Nanobody replacements against a Galdieria globin domain-containing protein

Target sequence: MVRQVLNSEEIQLVQQSWSKVEDRQHLIGEAFYHLLFETYPSLKPLFRSDMEKQKKLLVNMVDKGVKLLSDTDKLEIALYNLGKRHRKYGVKEEHFPYVGETLLKVLKQFLGDELDEKSLNAWEAIYQYWVVFMLDGMK

Starting nanobody: QVQLVESGGGLVQAGGSLRLSCAASGFTLSINIAYWYRQAPGKEREWVAAIGFLRNRKEYADSVKGRFTISRDNAKNTVYLQMNSLKPEDTAVYYCYVRYSRLYWGQGTQVTVSA

The two are predicted to dock like this:
Amino acid sequence: MVRQVLNSEEIQLVQQSWSKVEDRQHLIGEAFYHLLFETYPSLKPLFRSDMEKQKKLLVNMVDKGVKLLSDTDKLEIALYNLGKRHRKYGVKEEHFPYVGETLLKVLKQFLGDELDEKSLNAWEAIYQYWVVFMLDGMK
Amino acid sequence: QVQLVESGGGLVQAGGSLRLSCAASGFTLSINIAYWYRQAPGKEREWVAAIGFLRNRKEYADSVKGRFTISRDNAKNTVYLQMNSLKPEDTAVYYCYVRYSRLYWGQGTQVTVSA
């Protein structure tokens, strides 16, 4: 088994673009669930009336995941534990592409041309990395 | 029990077409970025194409742009490489590849393009 190493340029692109929305993270949470339910209305009944809590939890997980890219040992532990919690709540593997797609679209809405194709590709690679370690925890 | 299996290679004349398939078993391709690489005799393995899973992202090496198309069918858990306008220099073993901690290479499928 070959250990994968995160690409340093990908890390920089994700951290740089995330830092540009630092003061607007609460708006990202609102936009995320609006777009998710607009795109996938069948998912709306799965979320309870605690949507303000869900918006904050999403943004905090993304923020932590981005900031921990500088310390992959801590990141992998955090992702594994996050995966264990998702298993307890019955989250399915098939949900991760919907979440990732929506996140990238929201980031593009907020950043426009400042989020170029190279940065979007970096976000996708980093998101896949997050999912891989979360799935290990969900086992 | 986790594997990638390439198929669809063969012998073809220059200018012809082939469609390669990469079928995954034991894991889900729809949550992974998938890649095609190739290795010609006596050369290092080189990247050919990539397909994302979150948006309509398809990327190609300069040597194949306009001739090759990567695609995926999530229902069949399969990634494809449509190769058109084949040249003798496209002769290689073609591998599919998935990145990160579940790193997988397939066994490869031989593509031979005759002049």
């Amino acid at each position: 088994m070959v250990r994968q190493v995160l690409n340093s340029e990908e890390i920089q692109l994700v951290q740089q673009s995330w830092s540009k929305v630092e003061d607007r993270q609460h708006l990202i949470g609102e936009a995320f669930y609006h777009l998710l339910f607009e795109t996938y209305p069948s998912l709306k009944p799965l979320f309870r009336s605690d949507m303000e809590k869900q918006k904050k939890l999403l943004v905090n997980m993304v923020d932590k995941g981005v900031k921990l890219l500088s310390d992959t040992d801590k990141l992998e532990i955090a992702l594994y534990n996050l995966g264990k919690r998702h298993r307890k709540y019955g989250v399915k593997e098939e949900h991760f592409p919907y979440v990732g797609e929506t996140l990238l679209k929201v980031l593009k809405q907020f950043l426009g041309d400042e989020l170029d194709e190279k940065s979007l590709n970096a976000w996708e690679a980093i998101y896949q990395y997050w999912v891989v370690f979360m799935l290990d925890g969900m086992k | 029990q986790v594997q990638l299996v390439e198929s669809g290679g063969g012998l073809v004349q220059a200018g012809g077409s082939l469609r390669l398939s990469c079928a995954a078993s034991g894991f889900t391709l729809s949550i992974n970025i998938a890649y095609w690489y190739r290795q010609a005799p006596g050369k290092e393995r080189e990247w050919v194409a990539a397909i994302g899973f979150l948006r309509n992202r398809k990327e190609y090496a300069d040597s194949v742009k306009g001739r090759f198309t990567i695609s995926r069918d999530n229902a069949k858990n399969t990634v494809y490489l449509q190769m058109n306008s084949l040249k003798p220099e496209d002769t290689a073993v073609y591998y599919c590849y998935v990145r990160y901690s579940r790193l997988y290479w397939g066994q490869g499928t031989q593509v031979t393009v005759s002049a």

The site is a largely helical surface of the target, covering parts of Glu93 to Leu104 and Glu117 to Asp136, along with Glu10 and the Gln4 to Asn7 loop. It mixes acidic side chains with nonpolar patches. Nanobody residues are numbered sequentially, without an antibody numbering scheme. All structures and binding outcomes here are computed predictions, and none has been measured.

Mutant 1 carries p.Arg57Lys, p.Arg102Gly and p.Leu103Asn, and predicted affinity decreases sharply from that of the starting nanobody. In CDR2, Arg57 hydrogen bonds to target Asn121 and forms a salt bridge with Glu124. Lysine keeps the charge but pairs with target Glu117 instead. In CDR3, Gly102 gives up a salt bridge to target Asp136, and Tyr100 loses packing. These losses may add up, and the mutant is dropped.

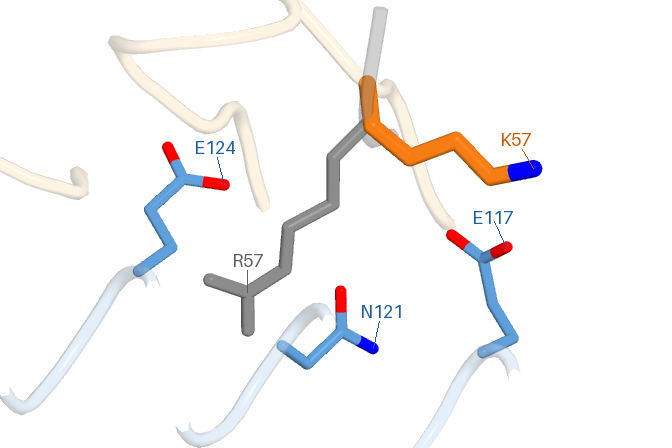
Position 57 in p.Arg57Lys, with the old side chain gray, the new one orange and target Glu117, Asn121 and Glu124 blue. Each close-up shows one of several predicted models, with close polar atoms joined by dashes; a bond that most other predictions lack is treated as absent in the text.

Mutant 2 combines p.Gly52Arg, p.Phe53Leu, p.Val98Thr and p.Leu103Val and is predicted to be very harmful. No reliable binding mode emerges. The original Phe53 lies against target Pro97, Glu124, Tyr127 and Gln128, a surface that leucine may cover less well. Arginine may also crowd the loop where Gly52 just grazes target Glu124.

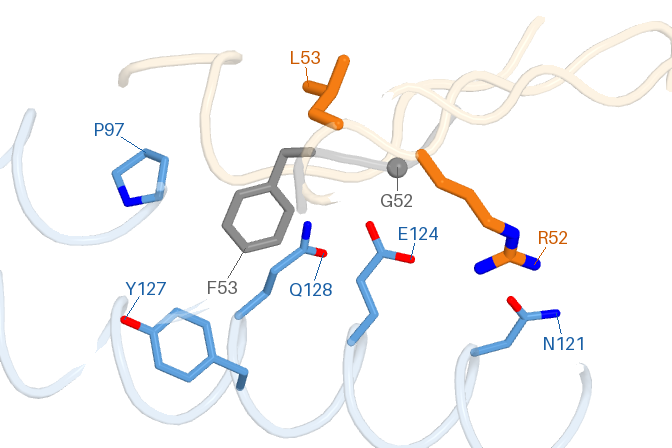
Replacements p.Phe53Leu and p.Gly52Arg with target Pro97, Glu124, Tyr127 and Gln128.

With p.Ile31Trp, p.Arg102Tyr and p.Leu103Ile, mutant 3 has a negative predicted effect. In CDR1, tryptophan keeps the packing of Ile31 on target Glu93, Pro97 and Leu135, adds a hydrogen bond to Glu93, and reaches Gln128, Val131 and Val132. Tyr102 and Ile103 meet the target's N-terminus. However, the nanobody loses its salt bridge to target Asp136, and its Ile33 lets go of target Gln128. The added surface apparently fails to compensate.

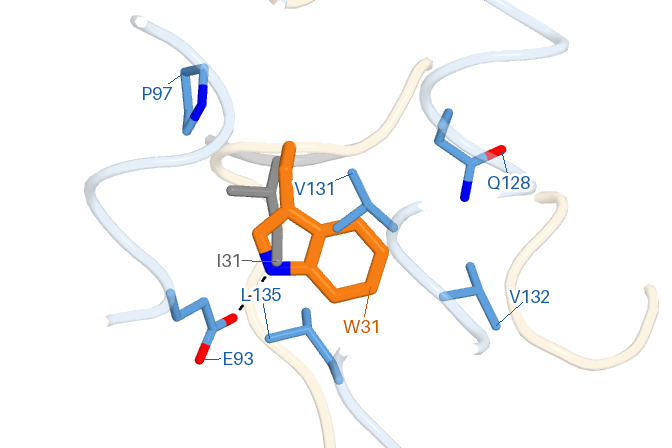
Replacement p.Ile31Trp among target Glu93, Pro97, Gln128, Val131, Val132 and Leu135.

Mutant 4 introduces p.Asn32Val, p.Phe53Tyr, p.Arg55Gln and p.Tyr97Thr. Predicted affinity decreases greatly, and the complex cannot be modelled with confidence. Arg55 normally rests its long side chain on target Leu104 and Leu120, hydrogen bonds to Asn121 and pairs with Glu117. Neutral glutamine cannot make that salt bridge. The hydrogen bonds from Asn32 to target Gln128 and from Tyr97 to target Gln4 are also at stake.

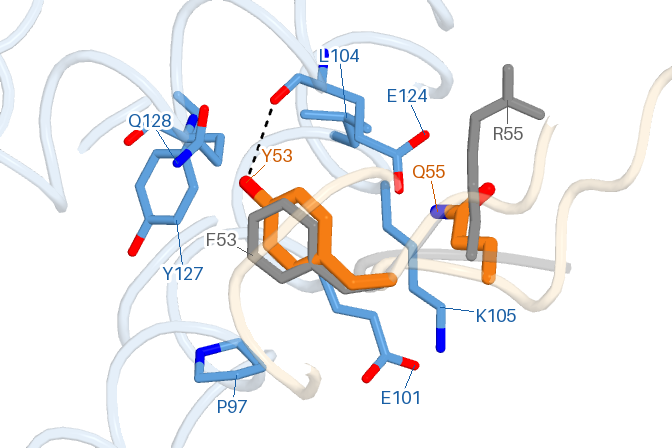
Replacements p.Phe53Tyr and p.Arg55Gln near target Pro97, Leu104, Glu124 and Tyr127.

For mutant 5, with p.Ser30Lys, p.Leu54Arg and p.Tyr100Ser, the predicted effect is strongly negative. The nanobody's placement becomes uncertain. Leu54 ordinarily nestles against target Pro97, Gly100, Leu104, Glu124 and Tyr127, where a long charged side chain may fit poorly despite the acid nearby. Serine also removes the ring with which Tyr100 covers target Gln4, Leu6, Gln128 and Tyr129.

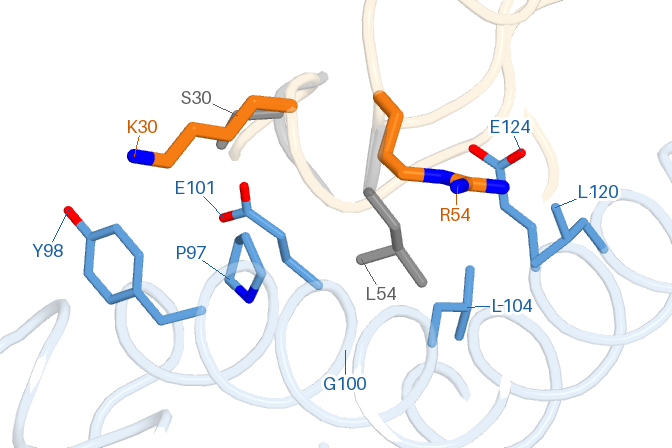
Replacements p.Leu54Arg and p.Ser30Lys with target Pro97, Gly100, Leu104 and Glu124.

The replacements p.Arg55Ile, p.Arg57Phe and p.Tyr100Asp in mutant 6 are predicted to be highly harmful. No dependable complex is found. Both CDR2 arginines become nonpolar, removing the partners of target Glu117 and Glu124, while aspartate adds negative charge. That shift plausibly suits an acidic site badly.

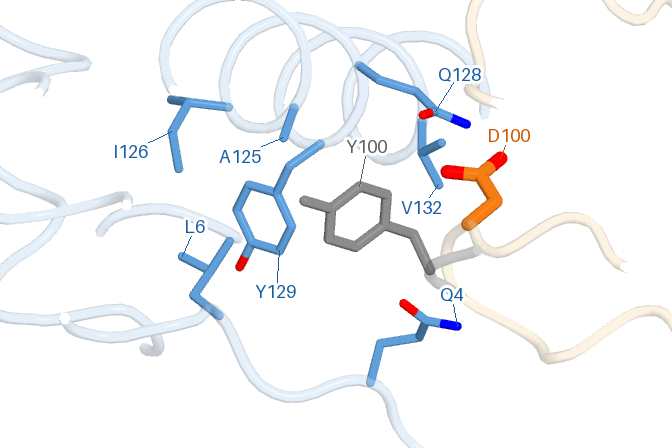
Replacement p.Tyr100Asp, overlaid on the earlier design's pose, with target Gln4, Leu6, Gln128 and Tyr129.

Mutant 7 has p.Thr28Ser, p.Asn32Val, p.Arg55Gly and p.Ser101Gly, and its predicted affinity decreases steeply. The binding mode is unresolved. Serine retains a hydroxyl like the one Thr28 offers target Glu93, but glycine at 55 discards both the packing on target Leu104 and Leu120 and the salt bridge to Glu117. That is a likely cause, though it is not isolated.

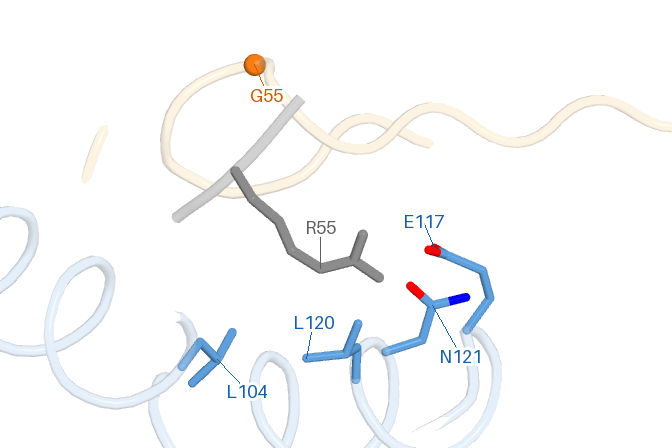
Replacement p.Arg55Gly, overlaid on the earlier design's pose, with target Leu104, Glu117, Leu120 and Asn121.

Mutant 8 brings together p.Ile33Val, p.Gly52Arg, p.Leu54Trp and p.Arg55Phe, with a large negative predicted effect. It has no trustworthy docked position. Bulky side chains now crowd a CDR2 loop whose backbone, at 53 and 54, originally hydrogen bonds to target Glu124, and they may hold it too far away. Valine also shortens the side chain that meets target Glu124, Ala125 and Gln128.

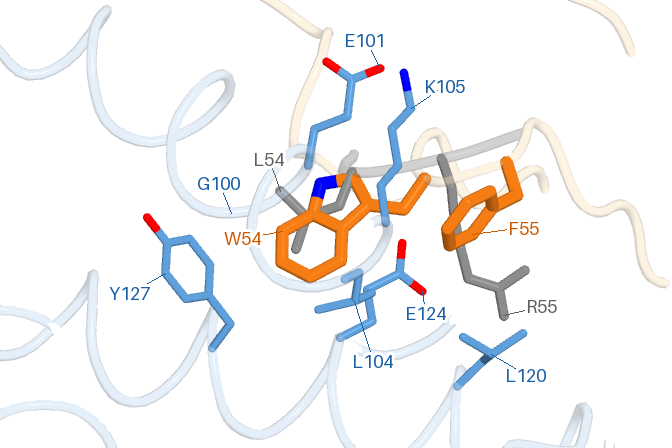
Replacements p.Leu54Trp and p.Arg55Phe with target Gly100, Leu104, Leu120, Glu124 and Tyr127.

In mutant 9, p.Gly52Ile, p.Val98Ala and p.Leu103Phe are predicted to be severely harmful. The model settles on no convincing complex. None of the original residues touches the target more than lightly, so lost contacts do not explain this. CDR2 may need the small size or backbone freedom of Gly52, or Val98 may support the shape of CDR3.

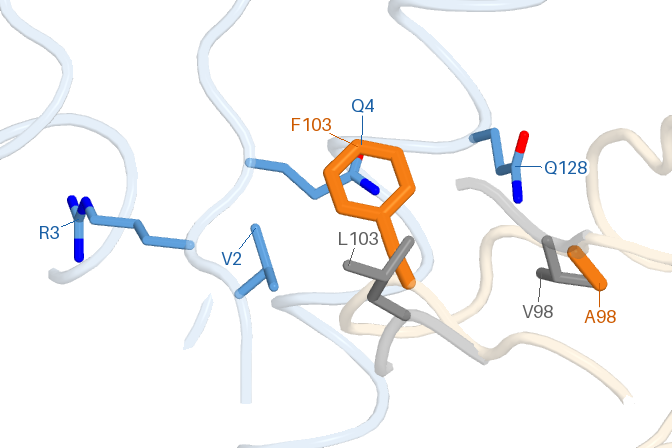
Replacements p.Leu103Phe and p.Val98Ala, overlaid on the earlier design's pose, near target Val2, Arg3, Gln4 and Gln128.

Mutant 10 carries p.Ser101Arg alone, and predicted affinity increases. Serine only brushes target Gln4, whereas arginine packs on target Phe133 and forms a salt bridge with Asp136. A long side chain with a positive tip suits this pairing of an aromatic and an acid. The rest of CDR3 adjusts: Arg99 engages target Val5, Tyr100 leaves target Leu6 and Gln128 and lies on Val132, and Arg102 no longer pairs with target Asp136. This becomes the best design so far, and later mutants build on it.

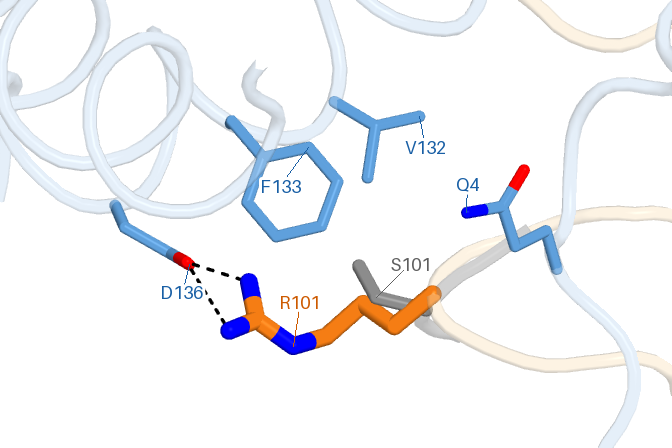
Replacement p.Ser101Arg with target Gln4, Val132, Phe133 and Asp136.

Mutant 11 makes p.Asn32Arg, p.Arg99Asn, p.Tyr100Arg and p.Arg101Val, and the predicted effect is heavily negative. The nanobody shifts on the target. Asn99 packs on target Gln4 and Val132 but lacks the salt bridge from Arg99 to target Glu10, and Val101 makes no lasting contact. The new arginines only skim target Leu135 and Val132. Positive charge therefore seems useful only where it can reach a partner.

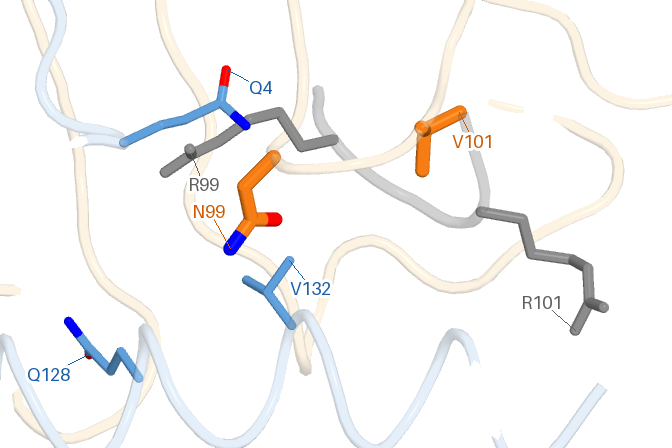
Replacements p.Arg99Asn and p.Arg101Val, with the earlier nanobody overlaid on the new pose, near target Gln4, Gln128 and Val132.

With p.Ile33Lys, p.Gly52Lys, p.Leu54Met and p.Arg102Ser in mutant 12, predicted affinity decreases substantially. No clear binding mode remains. Lysine puts a charge where Ile33 packs on target Glu124 and Ala125, and Gly52 again gains a long side chain. Either could unseat the loops, so the milder change from leucine to methionine cannot be judged separately.

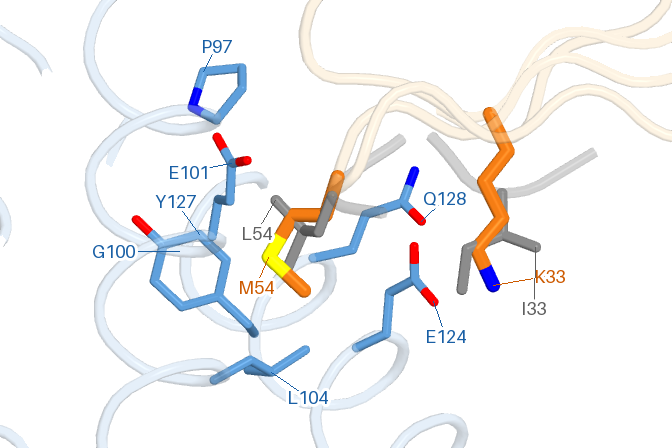
Replacements p.Leu54Met and p.Ile33Lys with target Pro97, Leu104, Glu124 and Gln128.

Mutant 13, comprising p.Ser30Lys, p.Gly52Arg and p.Leu54Phe, is predicted to be very harmful. Its docking is unreliable. Ser30 has only a glancing contact with target Pro97, so suspicion falls on CDR2. Phenylalanine stays nonpolar but may be too large for the space Leu54 fills beside target Gly100 and Leu104, particularly with arginine at 52.

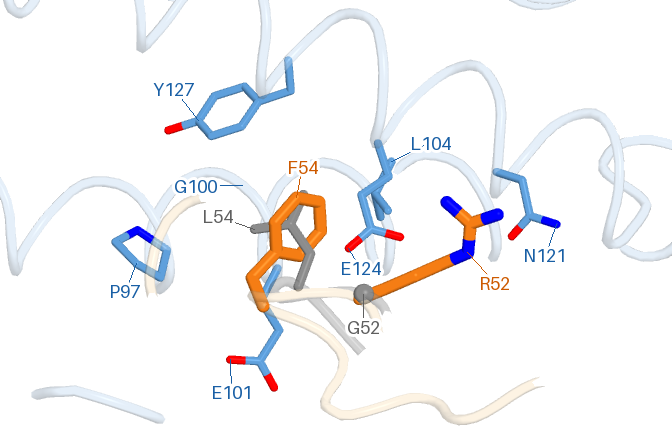
Replacements p.Leu54Phe and p.Gly52Arg with target Gly100, Leu104, Glu124 and Tyr127.

Mutant 14 combines p.Thr28Ser, p.Tyr100Asn and p.Leu103Asn and is predicted to be helpful. Asn103 trades leucine's packing on target Arg3 for a hydrogen bond to the backbone of target Gln4, a natural role for an amide beside a loop. Asn100 still packs on target Val132, so the ring appears dispensable here, while Ser28 loosens the contact with target Glu93. The new bond may contribute, but p.Leu103Asn also occurs in mutant 1 and cannot take sole credit. All three replacements pass into the best design so far.

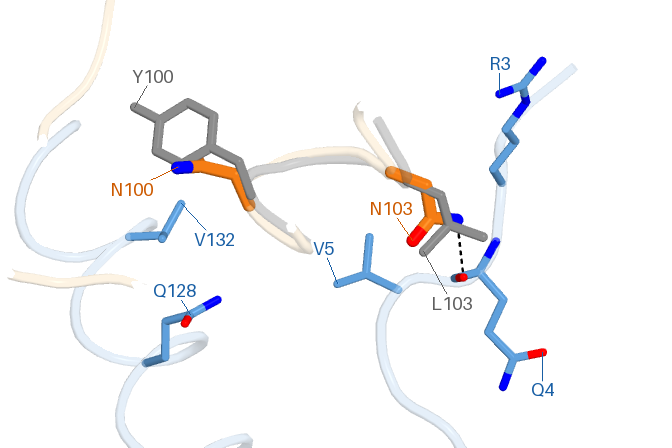
Replacements p.Tyr100Asn and p.Leu103Asn with target Arg3, Gln4, Val5 and Val132.

For p.Asn32Ser, p.Arg55Ser, p.Arg99Ile and p.Asn103Asp in mutant 15, the predicted effect is large and negative. The complex is no longer well defined. The arginines that pair with target Glu117 and Glu10 are both removed, and aspartate cannot donate the hydrogen bond that Asn103 gives the backbone of target Gln4. Losing salt bridges on both sides of the site is a plausible explanation.

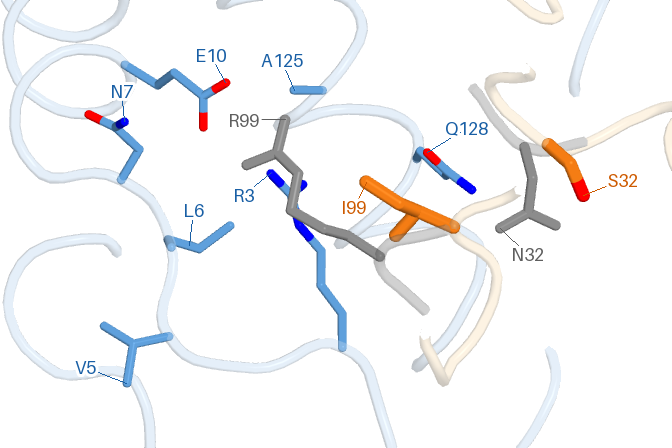
Replacements p.Arg99Ile and p.Asn32Ser with target Val5, Glu10 and Gln128.

Mutant 16 contains p.Ile33Phe, p.Leu54Glu, p.Arg55Gln and p.Arg101Tyr. Predicted affinity decreases drastically, and no credible placement is found. Glutamate at 54 would bring a negative charge into a nonpolar patch bordered by target Glu101 and Glu124. Neither Gln55 nor Tyr101 can restore the salt bridges to target Glu117 and Asp136.

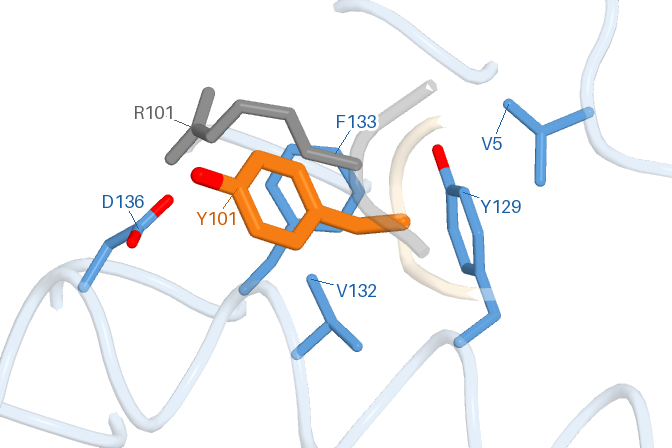
Replacement p.Arg101Tyr, overlaid on the earlier design's pose, with target Val132, Phe133 and Asp136.

Mutant 17 introduces p.Leu29Val, p.Ile31Val, p.Asn32Ser and p.Arg102Gly, and the predicted effect is positive. Val31 keeps target Pro97 and exchanges Glu93 for nonpolar Val131. Ser32 gives up a hydrogen bond to target Gln128, and positions 29 and 102 have little or no contact before or after. Phe53 gains packing on target Pro97 and Leu54 on target Glu101, although Asn103 loses its bond to target Gln4. Smaller side chains may let CDR2 seat more closely, but no single replacement can be credited. All four are kept.

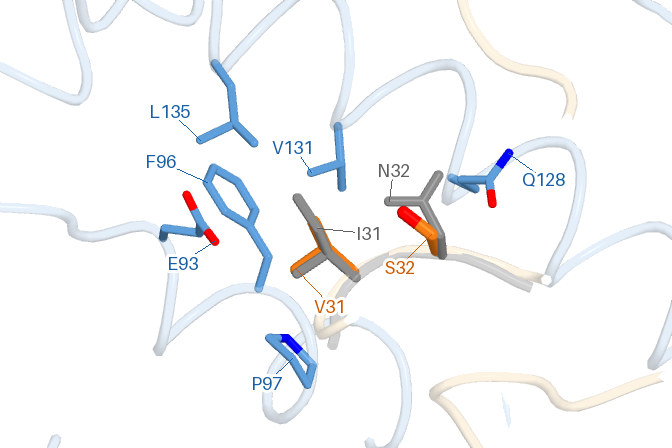
Replacements p.Ile31Val and p.Asn32Ser with target Glu93, Pro97, Gln128 and Val131.

Mutant 17 is the best design overall, with a confidently modelled interface and much higher predicted affinity than the starting nanobody. It accumulates the replacements of mutants 10, 14 and 17.

Final sequence: QVQLVESGGGLVQAGGSLRLSCAASGFSVSVSIAYWYRQAPGKEREWVAAIGFLRNRKEYADSVKGRFTISRDNAKNTVYLQMNSLKPEDTAVYYCYVRNRGNYWGQGTQVTVSA

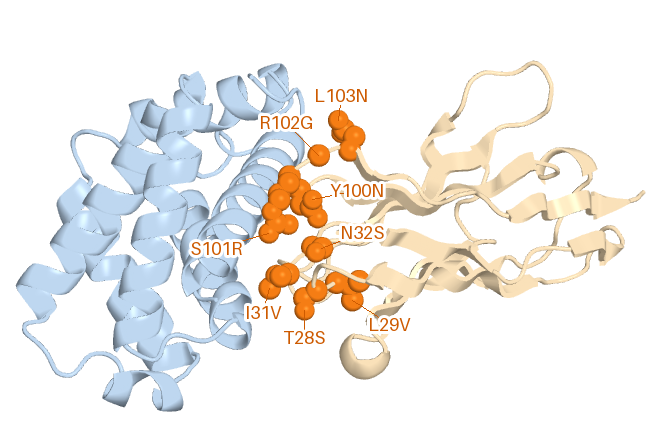
The final complex, with the target pale blue, the nanobody pale orange and side chains that differ from the start as orange spheres.

The predictions favor an intact CDR2 core: glycine at 52, with Phe53 and Leu54 covering the target surface around Pro97, Leu104 and Tyr127 and their backbone bonding to target Glu124. Every mutant that alters positions 52 to 55 loses a reliable binding mode, although each carries other replacements too. Around this core, the predictions favor arginines that reach specific acids: Arg55 to target Glu117, Arg57 to target Glu124, Arg99 to target Glu10, and Arg101 to target Asp136 beside Phe133. Only Arg101 is supported by a single-replacement mutant.

In CDR1, the favored side chains are compact, with Ser28 and Ser30 hydrogen bonding to target Glu93, Val31 on target Pro97 and Val131, and Ile33 on target Glu124 and Ala125. Nanobody positions 32, 100, 102 and 103 can accept small or neutral polar residues in the right combination. The predictions argue against crowding CDR2, removing the paired arginines, adding acids against this acidic surface, and adding bulk or positive charge at the expense of established contacts.